# Designing a nanobody against an Alteromonadaceae DNA-binding protein

The target is a DNA-binding protein from Alteromonadaceae. Its site is a mostly helical surface where alanines and larger nonpolar residues lie among polar and charged ones.

Target sequence: MKELTLGEIRKQHRVKQEVVAMALSVTASGVSKLESKRIQDVSLQRAAAYLAAVGGNVKIEVTMPDGATLQVG

Starting nanobody: QVQLQESGGGLVQAGGSLRLSCAASGRTFTVRTVAWFRQTPGKEREFVAAIKLRDGRTLYADSVKGRLTISRGNAKNTVSLQMNVLKPDDTAVYYCAAGADVRGNFLYYWGQGTQVTVSS

This is the structural model for those sequences.
């Protein structure tokens, strides 16, 4: 699939912006600004908090040259 | 780290009531928001209600307005969800979640969930 924005993920899971605003303790305009960015342009901390508020869980896995897989918090 | 402990779940007949509680504990943290979500098997987790701890502002899902009340508890970092006029459709695992400042970072935490079962 094509890349998804935070806003598209929220809409797919039928979560209103006001829910995210309340959960993250930000304004509705703050949510809209966050949603206007590509996910890679959002800090990991903010993306993880946003996605948790819509019911998701963010994990970062790194595959090292020797094949090892690491989770980075 | 912040740990969340839900309590108060159980079995109740339709029309009945339950009070759920969520208590946050840990080191060096400030809880800013608490929310309740619920999930039935095979369905997505659904928002129920939220409260901002500093000012007490609340938000409710349309499906629960007038029946469920979220409030600050008497104990520090405790939130309650009073559930009245329960319907079989309210059967779900209820999770509390909290947004907290921890060492200068805003982080989001989940509890393990508590089962609420409403029989007809």
């Amino acid at each position: 699939m094509k890349e998804l924005t935070l806003g598209e993920i929220r809409k797919q899971h039928r979560v209103k912006q006001e829910v995210v605003a309340m959960a993250l303790s930000v304004t509705a305009s703050g949510v809209s600004k966050l949603e206007s960015k590509r996910i890679q342009d959002v800090s990991l901390q903010r993306a993880a908090a946003y996605l948790a508020a819509v019911g998701g869980n963010v994990k970062i896995e790194v595959t090292m040259p020797d094949g090892a897989t690491l989770q980075v918090g | 780290q912040v740990q969340l402990q839900e309590s108060g779940g159980g079995l109740v007949q339709a029309g009945g009531s339950l009070r759920l509680s969520c208590a946050a504990s840990g080191r060096t943290f400030t809880v800013r928001t608490v929310a309740w979500f619920r999930q039935t098997p095979g369905k997505e987790r659904e928002f129920v209600a939220a409260i901002k701890l500093r000012d007490g502002r609340t938000l409710y899902a349309d499906s629960v307005k007038g029946r469920l009340t979220i409030s600050r508890g008497n104990a520090k970092n405790t939130v309650s969800l009073q559930m009245n006029v329960l319907k079989p459709d309210d059967t779900a695992v209820y999770y509390c979640a909290a947004g907290a400042d921890v060492r200068g970072n805003f982080l989001y935490y989940w509890g393990q969930g508590t089962q609420v079962t409403v029989s007809s």

Nothing here is measured at the bench: all structures and effects on binding are computed. Residues are numbered sequentially along each chain, without an antibody numbering scheme. Each round makes substitutions in the best binder so far, called the baseline.

Initially, the binder's CDR1 loop meets target Ala23 and Ser25, CDR2 covers target Met22, and CDR3 reaches target Leu24, Gln45 and nearby alanines. The framework also makes contact.

## Round 1: tyrosine 108 to leucine

What does replacing an aromatic ring with a branched side chain do here in CDR3?

Result: The variant comes out far ahead in the prediction and becomes the baseline. Tyr108 rests against target Ala23, Ala49 and Ala52, whereas Leu108 meets target Leu24, Ala52 and Ala53. Binder Thr33, Arg45 and Gly104 gain hydrogen bonds to target Ser25, Gly56 and Arg46, respectively. The smaller leucine may let the binder settle better on this nonpolar surface.

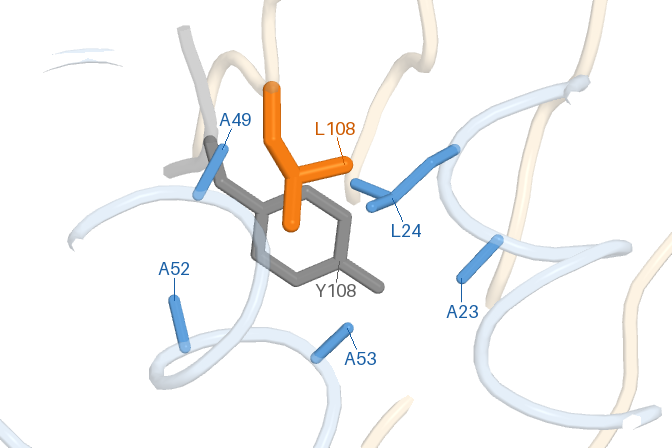
Tyrosine 108 (gray) to leucine (orange), with target Ala23, Leu24, Ala49, Ala52 and Ala53 in blue. Only one of the repeated predictions is pictured each time, with dashes for its possible hydrogen bonds; the text follows the consensus of the predictions, so the two can differ.

## Round 2: asparagine 105 to aspartate

How does a negative charge fare in CDR3?

Result: The prediction is about level, so the baseline stays. Asn105 hydrogen-bonds to target Arg46; Asp105 forms a salt bridge with it and a hydrogen bond to target Gln45. Binder Gly104 and Phe106 lose backbone hydrogen bonds to those same residues, which may cancel the gain.

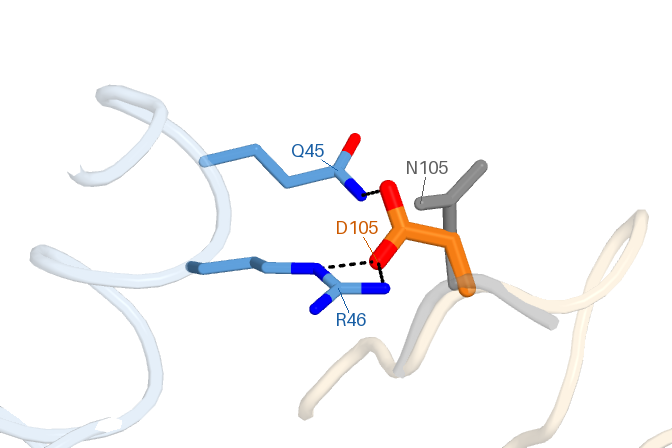
Asparagine 105 to aspartate, beside target Gln45 and Arg46.

## Round 3: threonine 33 to tyrosine, isoleucine 51 to tryptophan, arginine 57 to tyrosine, leucine 107 to aspartate

What follows from aromatic rings in CDR1 and CDR2, plus an acid in CDR3?

Result: This set comes out far behind in the prediction. In the baseline, Thr33 hydrogen-bonds to target Ser25 and the Met22 backbone, Ile51 and Arg57 graze target Met22, and Leu107 lies against target Gln45. The variant cannot be placed reliably, so no single substitution can be blamed.

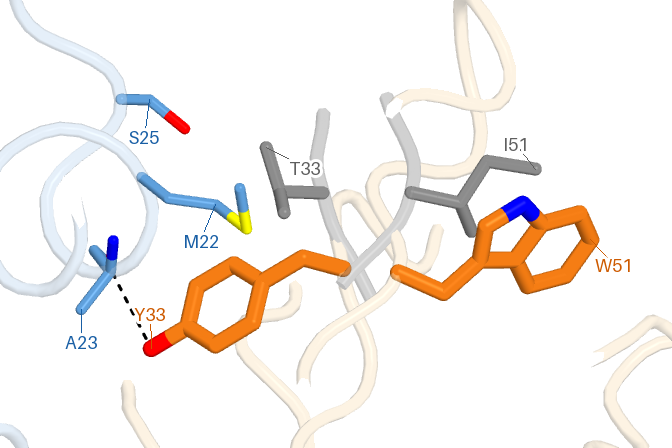
Threonine 33 to tyrosine and isoleucine 51 to tryptophan, with target Met22, Ala23 and Ser25.

## Round 4: phenylalanine 106 to isoleucine

How does a branched side chain compare with this CDR3 ring?

Result: Isoleucine comes out behind in the prediction. Phe106 spans target Leu24, Val26, Leu34, Arg46 and Ala49. Ile106 keeps the backbone hydrogen bond to target Gln45 but loses target Leu34 and Ala49, suggesting too short a reach.

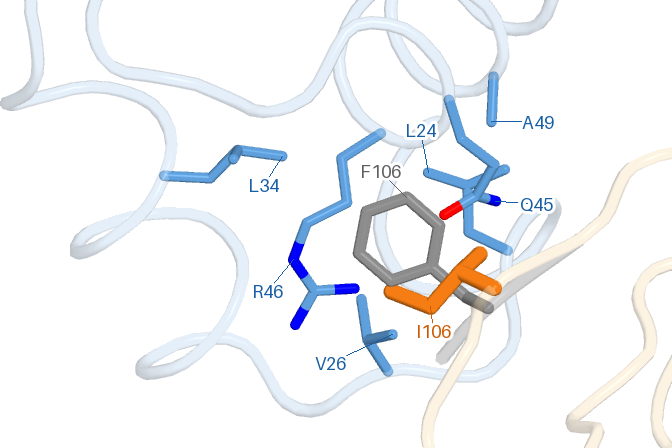
Phenylalanine 106 to isoleucine, among target Leu24, Val26, Leu34, Arg46 and Ala49.

## Round 5: valine 102 to proline

What does restricting the CDR3 backbone do?

Result: In the prediction, proline comes out behind. Neither residue touches the target consistently, yet binder Phe106 loses its hydrogen bond to target Gln45 and its contact with target Ala49, while binder Leu108 leaves target Ala52. The effect probably travels through loop shape.

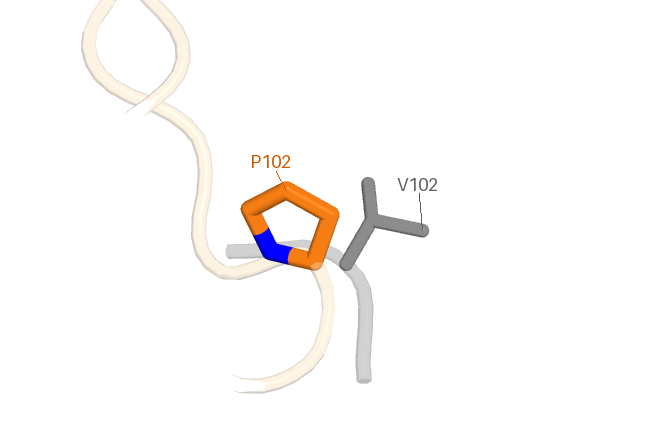
Valine 102 to proline, with no target residue near enough to draw.

## Round 6: threonine 33 to glycine, glycine 99 to alanine, valine 102 to proline, asparagine 105 to aspartate

What happens when two earlier substitutions join small changes in CDR1 and CDR3?

Result: Together they come out ahead in the prediction, and all four enter the baseline. Ala99 adds a methyl group against target Leu24, Asp105 again engages target Gln45 and Arg46, and Pro102 stays off the target. Gly33 gives up threonine's hydrogen bonds, but binder Arg32 now bonds to the backbone of target Leu24 and Ser25, and binder Ala35 meets target Ala23.

The smaller residue at 33 may let CDR1 sit closer, though none of the four can claim the gain. Proline alone falls behind and aspartate alone is level, so single substitutions need not forecast a combination.

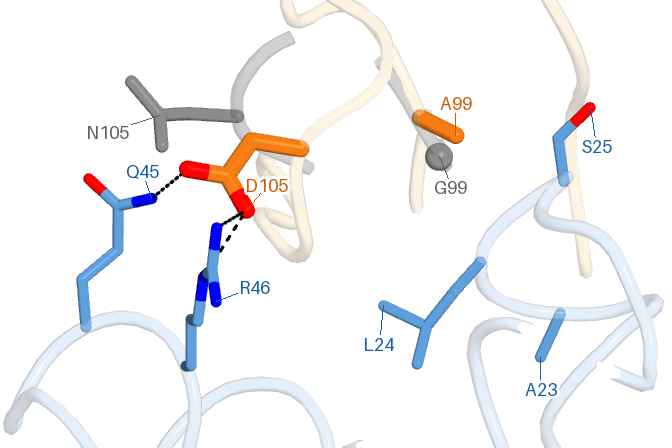
Asparagine 105 to aspartate and glycine 99 to alanine, with target Ala23, Leu24, Gln45 and Arg46.

## Round 7: arginine 32 to phenylalanine, leucine 59 to isoleucine, alanine 99 to isoleucine, phenylalanine 106 to isoleucine

How do nonpolar replacements across all three loops fare?

Result: They come out far behind in the prediction, with no dependable placement. Phenylalanine cannot supply Arg32's side-chain hydrogen bonds, and Ile99 may crowd target Leu24. Leu59, which covers target Glu18, Val19 and Met22, changes too, as does Phe106, so the cause is unresolved.

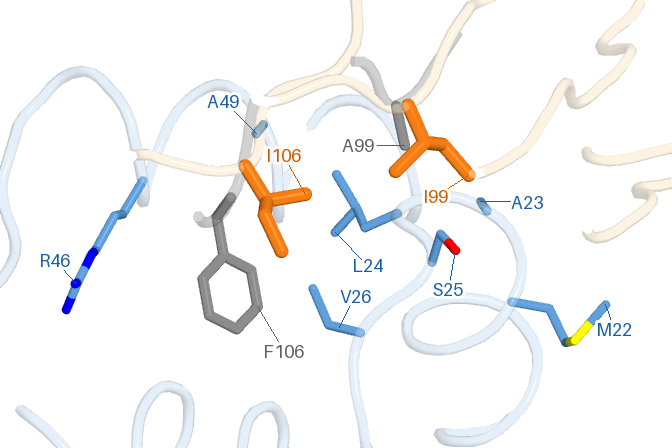
Phenylalanine 106 to isoleucine and alanine 99 to isoleucine, overlaid on the earlier pose near target Ala23, Leu24, Val26 and Arg46.

## Round 8: alanine 35 to methionine

What does a longer side chain do at this CDR1 position?

Result: Methionine alone comes out far behind in the prediction. Ala35 sits against target Ala23, while the variant has no trustworthy bound position. A close alanine-to-alanine fit probably leaves no room for methionine, although both side chains are nonpolar.

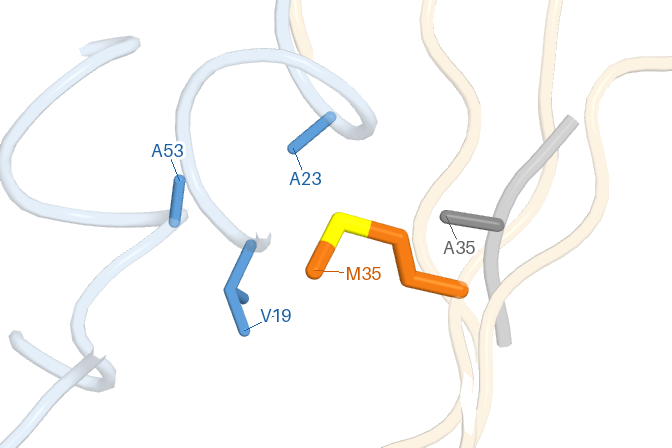
Alanine 35 to methionine, near target Val19, Ala23 and Ala53.

## Round 9: phenylalanine 106 to valine

How does a compact side chain serve here in CDR3?

Result: The prediction puts valine far behind. Phe106 now reaches target Leu24, Val26, Val31, Leu34 and Arg46. Of these, Val106 retains only Leu24, and the backbone hydrogen bond to target Gln45 disappears. Valine appears too small for this hydrophobic patch.

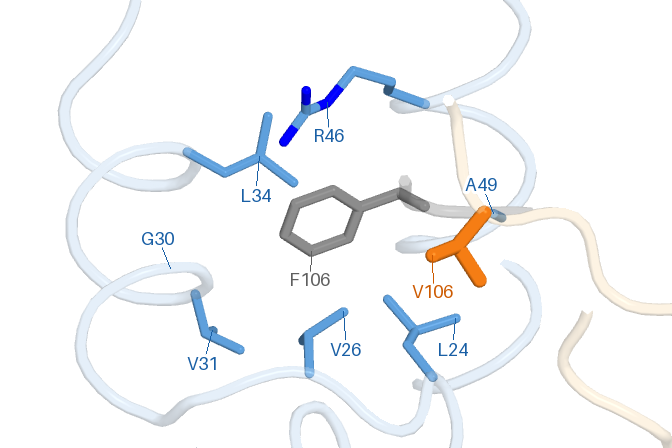
Phenylalanine 106 to valine, among target Leu24, Val26, Val31, Leu34 and Arg46.

## Round 10: alanine 35 to lysine, lysine 52 to asparagine, leucine 59 to histidine, leucine 107 to aspartate

What do polar replacements across the loops do?

Result: This variant comes out far behind in the prediction and cannot be positioned with confidence. The original residues lie against target Ala23, Met22, Val19, Glu18 and Gln45. Polar groups may suit these largely nonpolar contacts poorly, and Lys35 may also be too long.

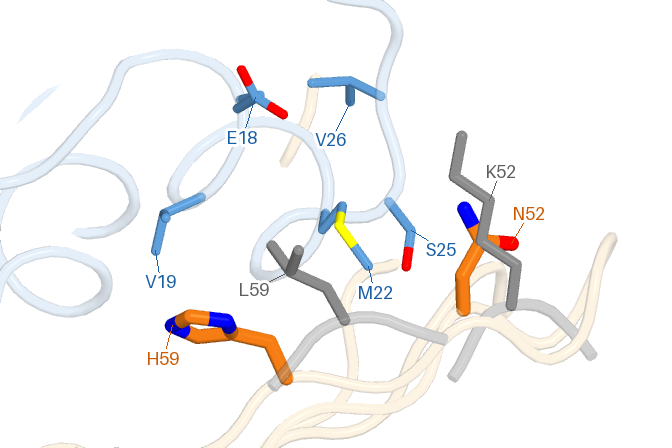
Leucine 59 to histidine and lysine 52 to asparagine, with target Glu18, Val19 and Met22.

## Round 11: arginine 57 to methionine

What is the effect of removing this CDR2 charge?

Result: The two designs come out about even in the prediction, and Arg57 stays. Both side chains lean on target Met22, suggesting that this contact needs no charge.

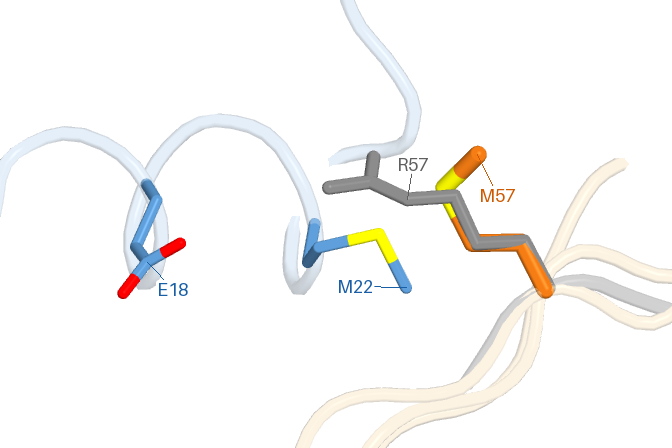
Arginine 57 to methionine, beside target Glu18 and Met22.

## Round 12: threonine 30 to isoleucine, lysine 52 to arginine, alanine 99 to glycine, phenylalanine 106 to isoleucine

How do larger residues in CDR1 and CDR2 combine with smaller ones in CDR3?

Result: The combination comes out behind in the prediction. Position 30 makes no lasting contact either way. Arg52 only brushes target Met22, Gly99 loses the packing against target Leu24, and Ile106 no longer reaches target Val31, Leu34 or Gln45. Binder Arg32 also loses its hydrogen bonds. New contacts elsewhere apparently do not compensate.

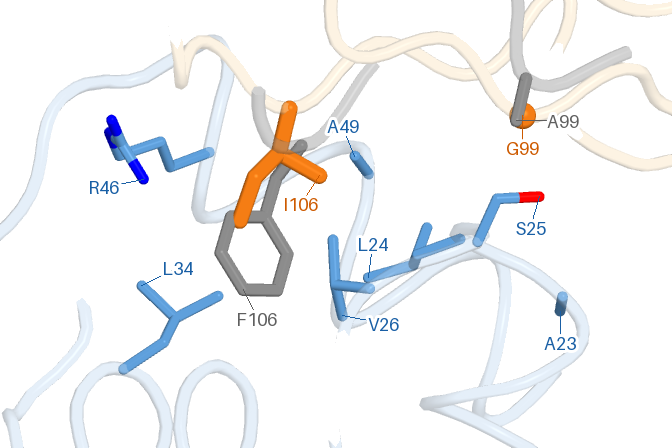
Phenylalanine 106 to isoleucine and alanine 99 to glycine, with target Leu24, Val26, Leu34 and Arg46.

## Round 13: leucine 107 to proline

What does another proline do in CDR3?

Result: It comes out behind in the prediction. Leu107 lies along target Gln45, which Pro107 scarcely reaches. Neighbouring binder Phe106 loses target Val31, so proline may both shorten the contact and shift the loop.

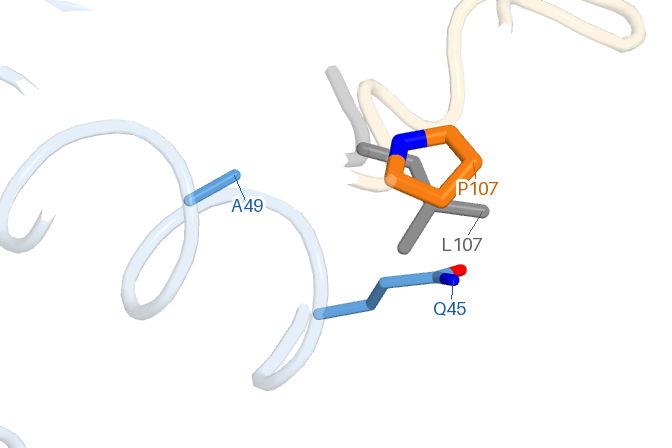
Leucine 107 to proline, near target Gln45 and Ala49.

## Round 14: phenylalanine 106 to isoleucine

How does this substitution fare alone on the current baseline?

Result: As in round 4, isoleucine comes out behind in the prediction. It holds target Leu24 and Val26 but loses target Val31, Leu34, Arg46 and the Gln45 hydrogen bond. The ring's reach seems to matter on both baselines.

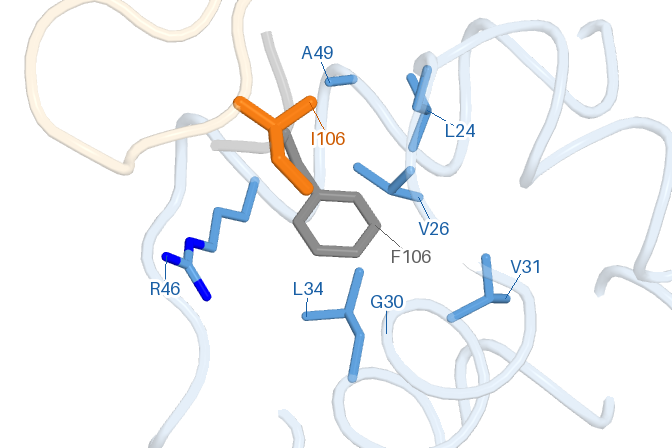
Phenylalanine 106 to isoleucine, with target Leu24, Val26, Val31, Leu34 and Arg46.

## Round 15: glycine 104 to arginine

What happens when a CDR3 glycine gains a long, charged side chain?

Result: Arginine comes out behind in the prediction. Gly104 only skims target Val26, while Arg104 hydrogen-bonds to target Gln45. However, binder Phe106 loses its own bond to that glutamine, and binder Ala99 leaves target Leu24. The loop may depend on glycine's flexibility.

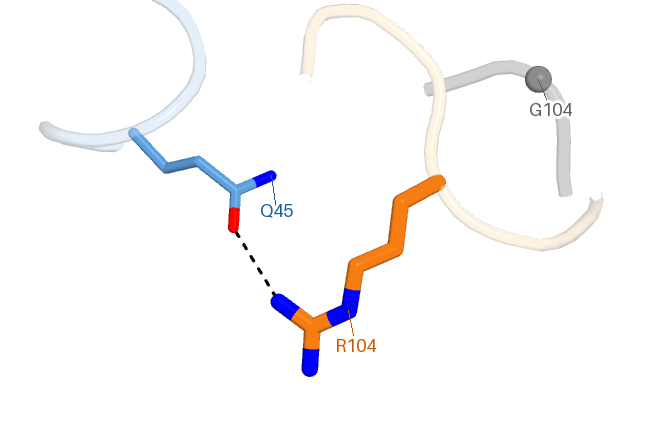
Glycine 104 to arginine beside target Gln45, with the old binder overlaid on the new pose.

## Round 16: alanine 35 to leucine, alanine 99 to threonine, phenylalanine 106 to methionine, leucine 107 to threonine

How does a larger CDR1 residue pair with a more polar CDR3?

Result: In the prediction, the set comes out far behind. Leu35 still meets target Ala23, Thr99 hydrogen-bonds to that residue's backbone, and Thr107 bonds to target Gln45. But Met106 keeps only target Leu24, and binder Arg32 loses its hydrogen bonds. The new polar contacts seem a poor trade.

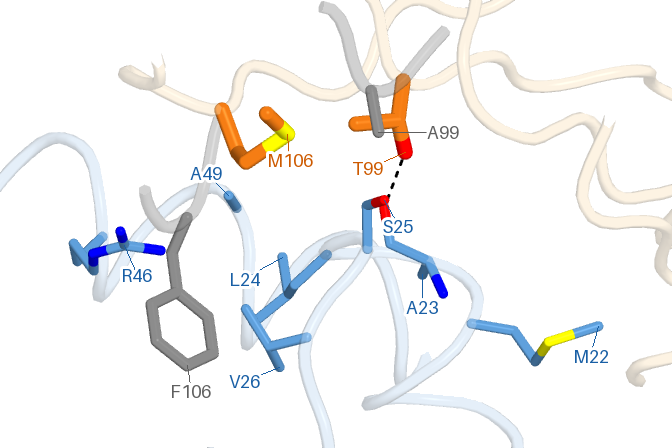
Phenylalanine 106 to methionine and alanine 99 to threonine, with target Ala23, Leu24, Val26 and Arg46.

## Round 17: glycine 33 to glutamine, isoleucine 51 to valine, phenylalanine 106 to tryptophan, leucine 107 to isoleucine

What comes of enlarging residues in CDR1 and CDR3 alongside two conservative swaps?

Result: The design comes out far behind in the prediction, without a reliable bound arrangement. Gly33 lies just at target Ser25 and Phe106 covers the patch around target Leu24, so crowding is plausible at either. The changes near target Met22 (Val51) and Gln45 (Ile107) cannot be ruled out.

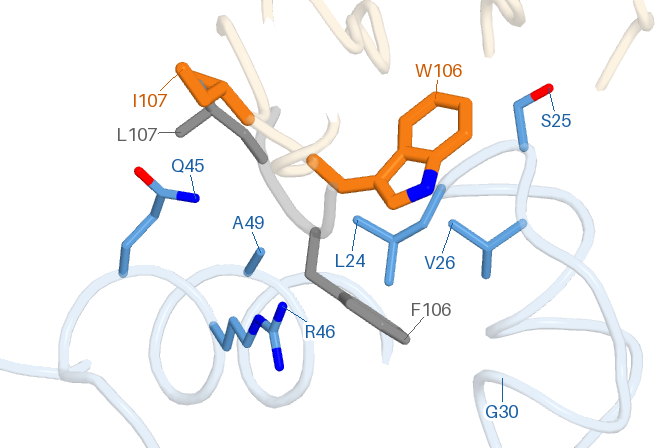
Phenylalanine 106 to tryptophan and leucine 107 to isoleucine, overlaid on the earlier pose near target Leu24, Val26, Gln45 and Arg46.

## The final design

The best design is that of round 6, carrying Gly33, Ala99, Pro102 and Asp105, plus Leu108 from round 1. It comes out far ahead of the start in the prediction, with moderate confidence in its modelled interface.

Final sequence: QVQLQESGGGLVQAGGSLRLSCAASGRTFTVRGVAWFRQTPGKEREFVAAIKLRDGRTLYADSVKGRLTISRGNAKNTVSLQMNVLKPDDTAVYYCAAAADPRGDFLLYWGQGTQVTVSS

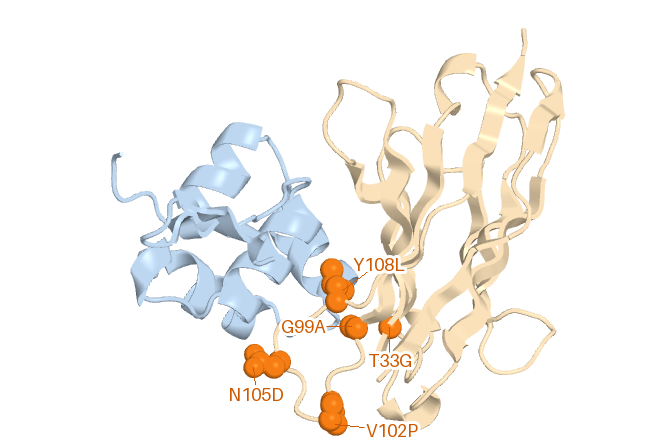
The final complex, with the target pale blue, the binder pale orange and the substituted side chains as orange spheres.

## What this target wants from a binder

The predictions favor closely fitted nonpolar packing around target Leu24. Binder Phe106 reaches across to target Val31 and Leu34, while binder Leu108, the only substitution to gain on its own, and Ala99 join it against that leucine. They also favor a small binder residue at 35, facing target Ala23, and leucine at 107, along target Gln45.

Binder Leu59 and Lys52 cover target Met22, where either arginine or methionine serves at binder position 57. Framework Phe37, Phe47 and Trp110 cover target alanines. Binder Arg32, Glu44, Arg45 and Asp105 supply polar contacts, though the salt bridge alone brings no predicted gain.

The predictions disfavor smaller branched residues at binder position 106, methionine at 35, proline at 107 and arginine at 104. Sets that add bulk or charge at several packed positions also fare poorly. A new hydrogen bond should be weighed against the packing and backbone bonds it displaces.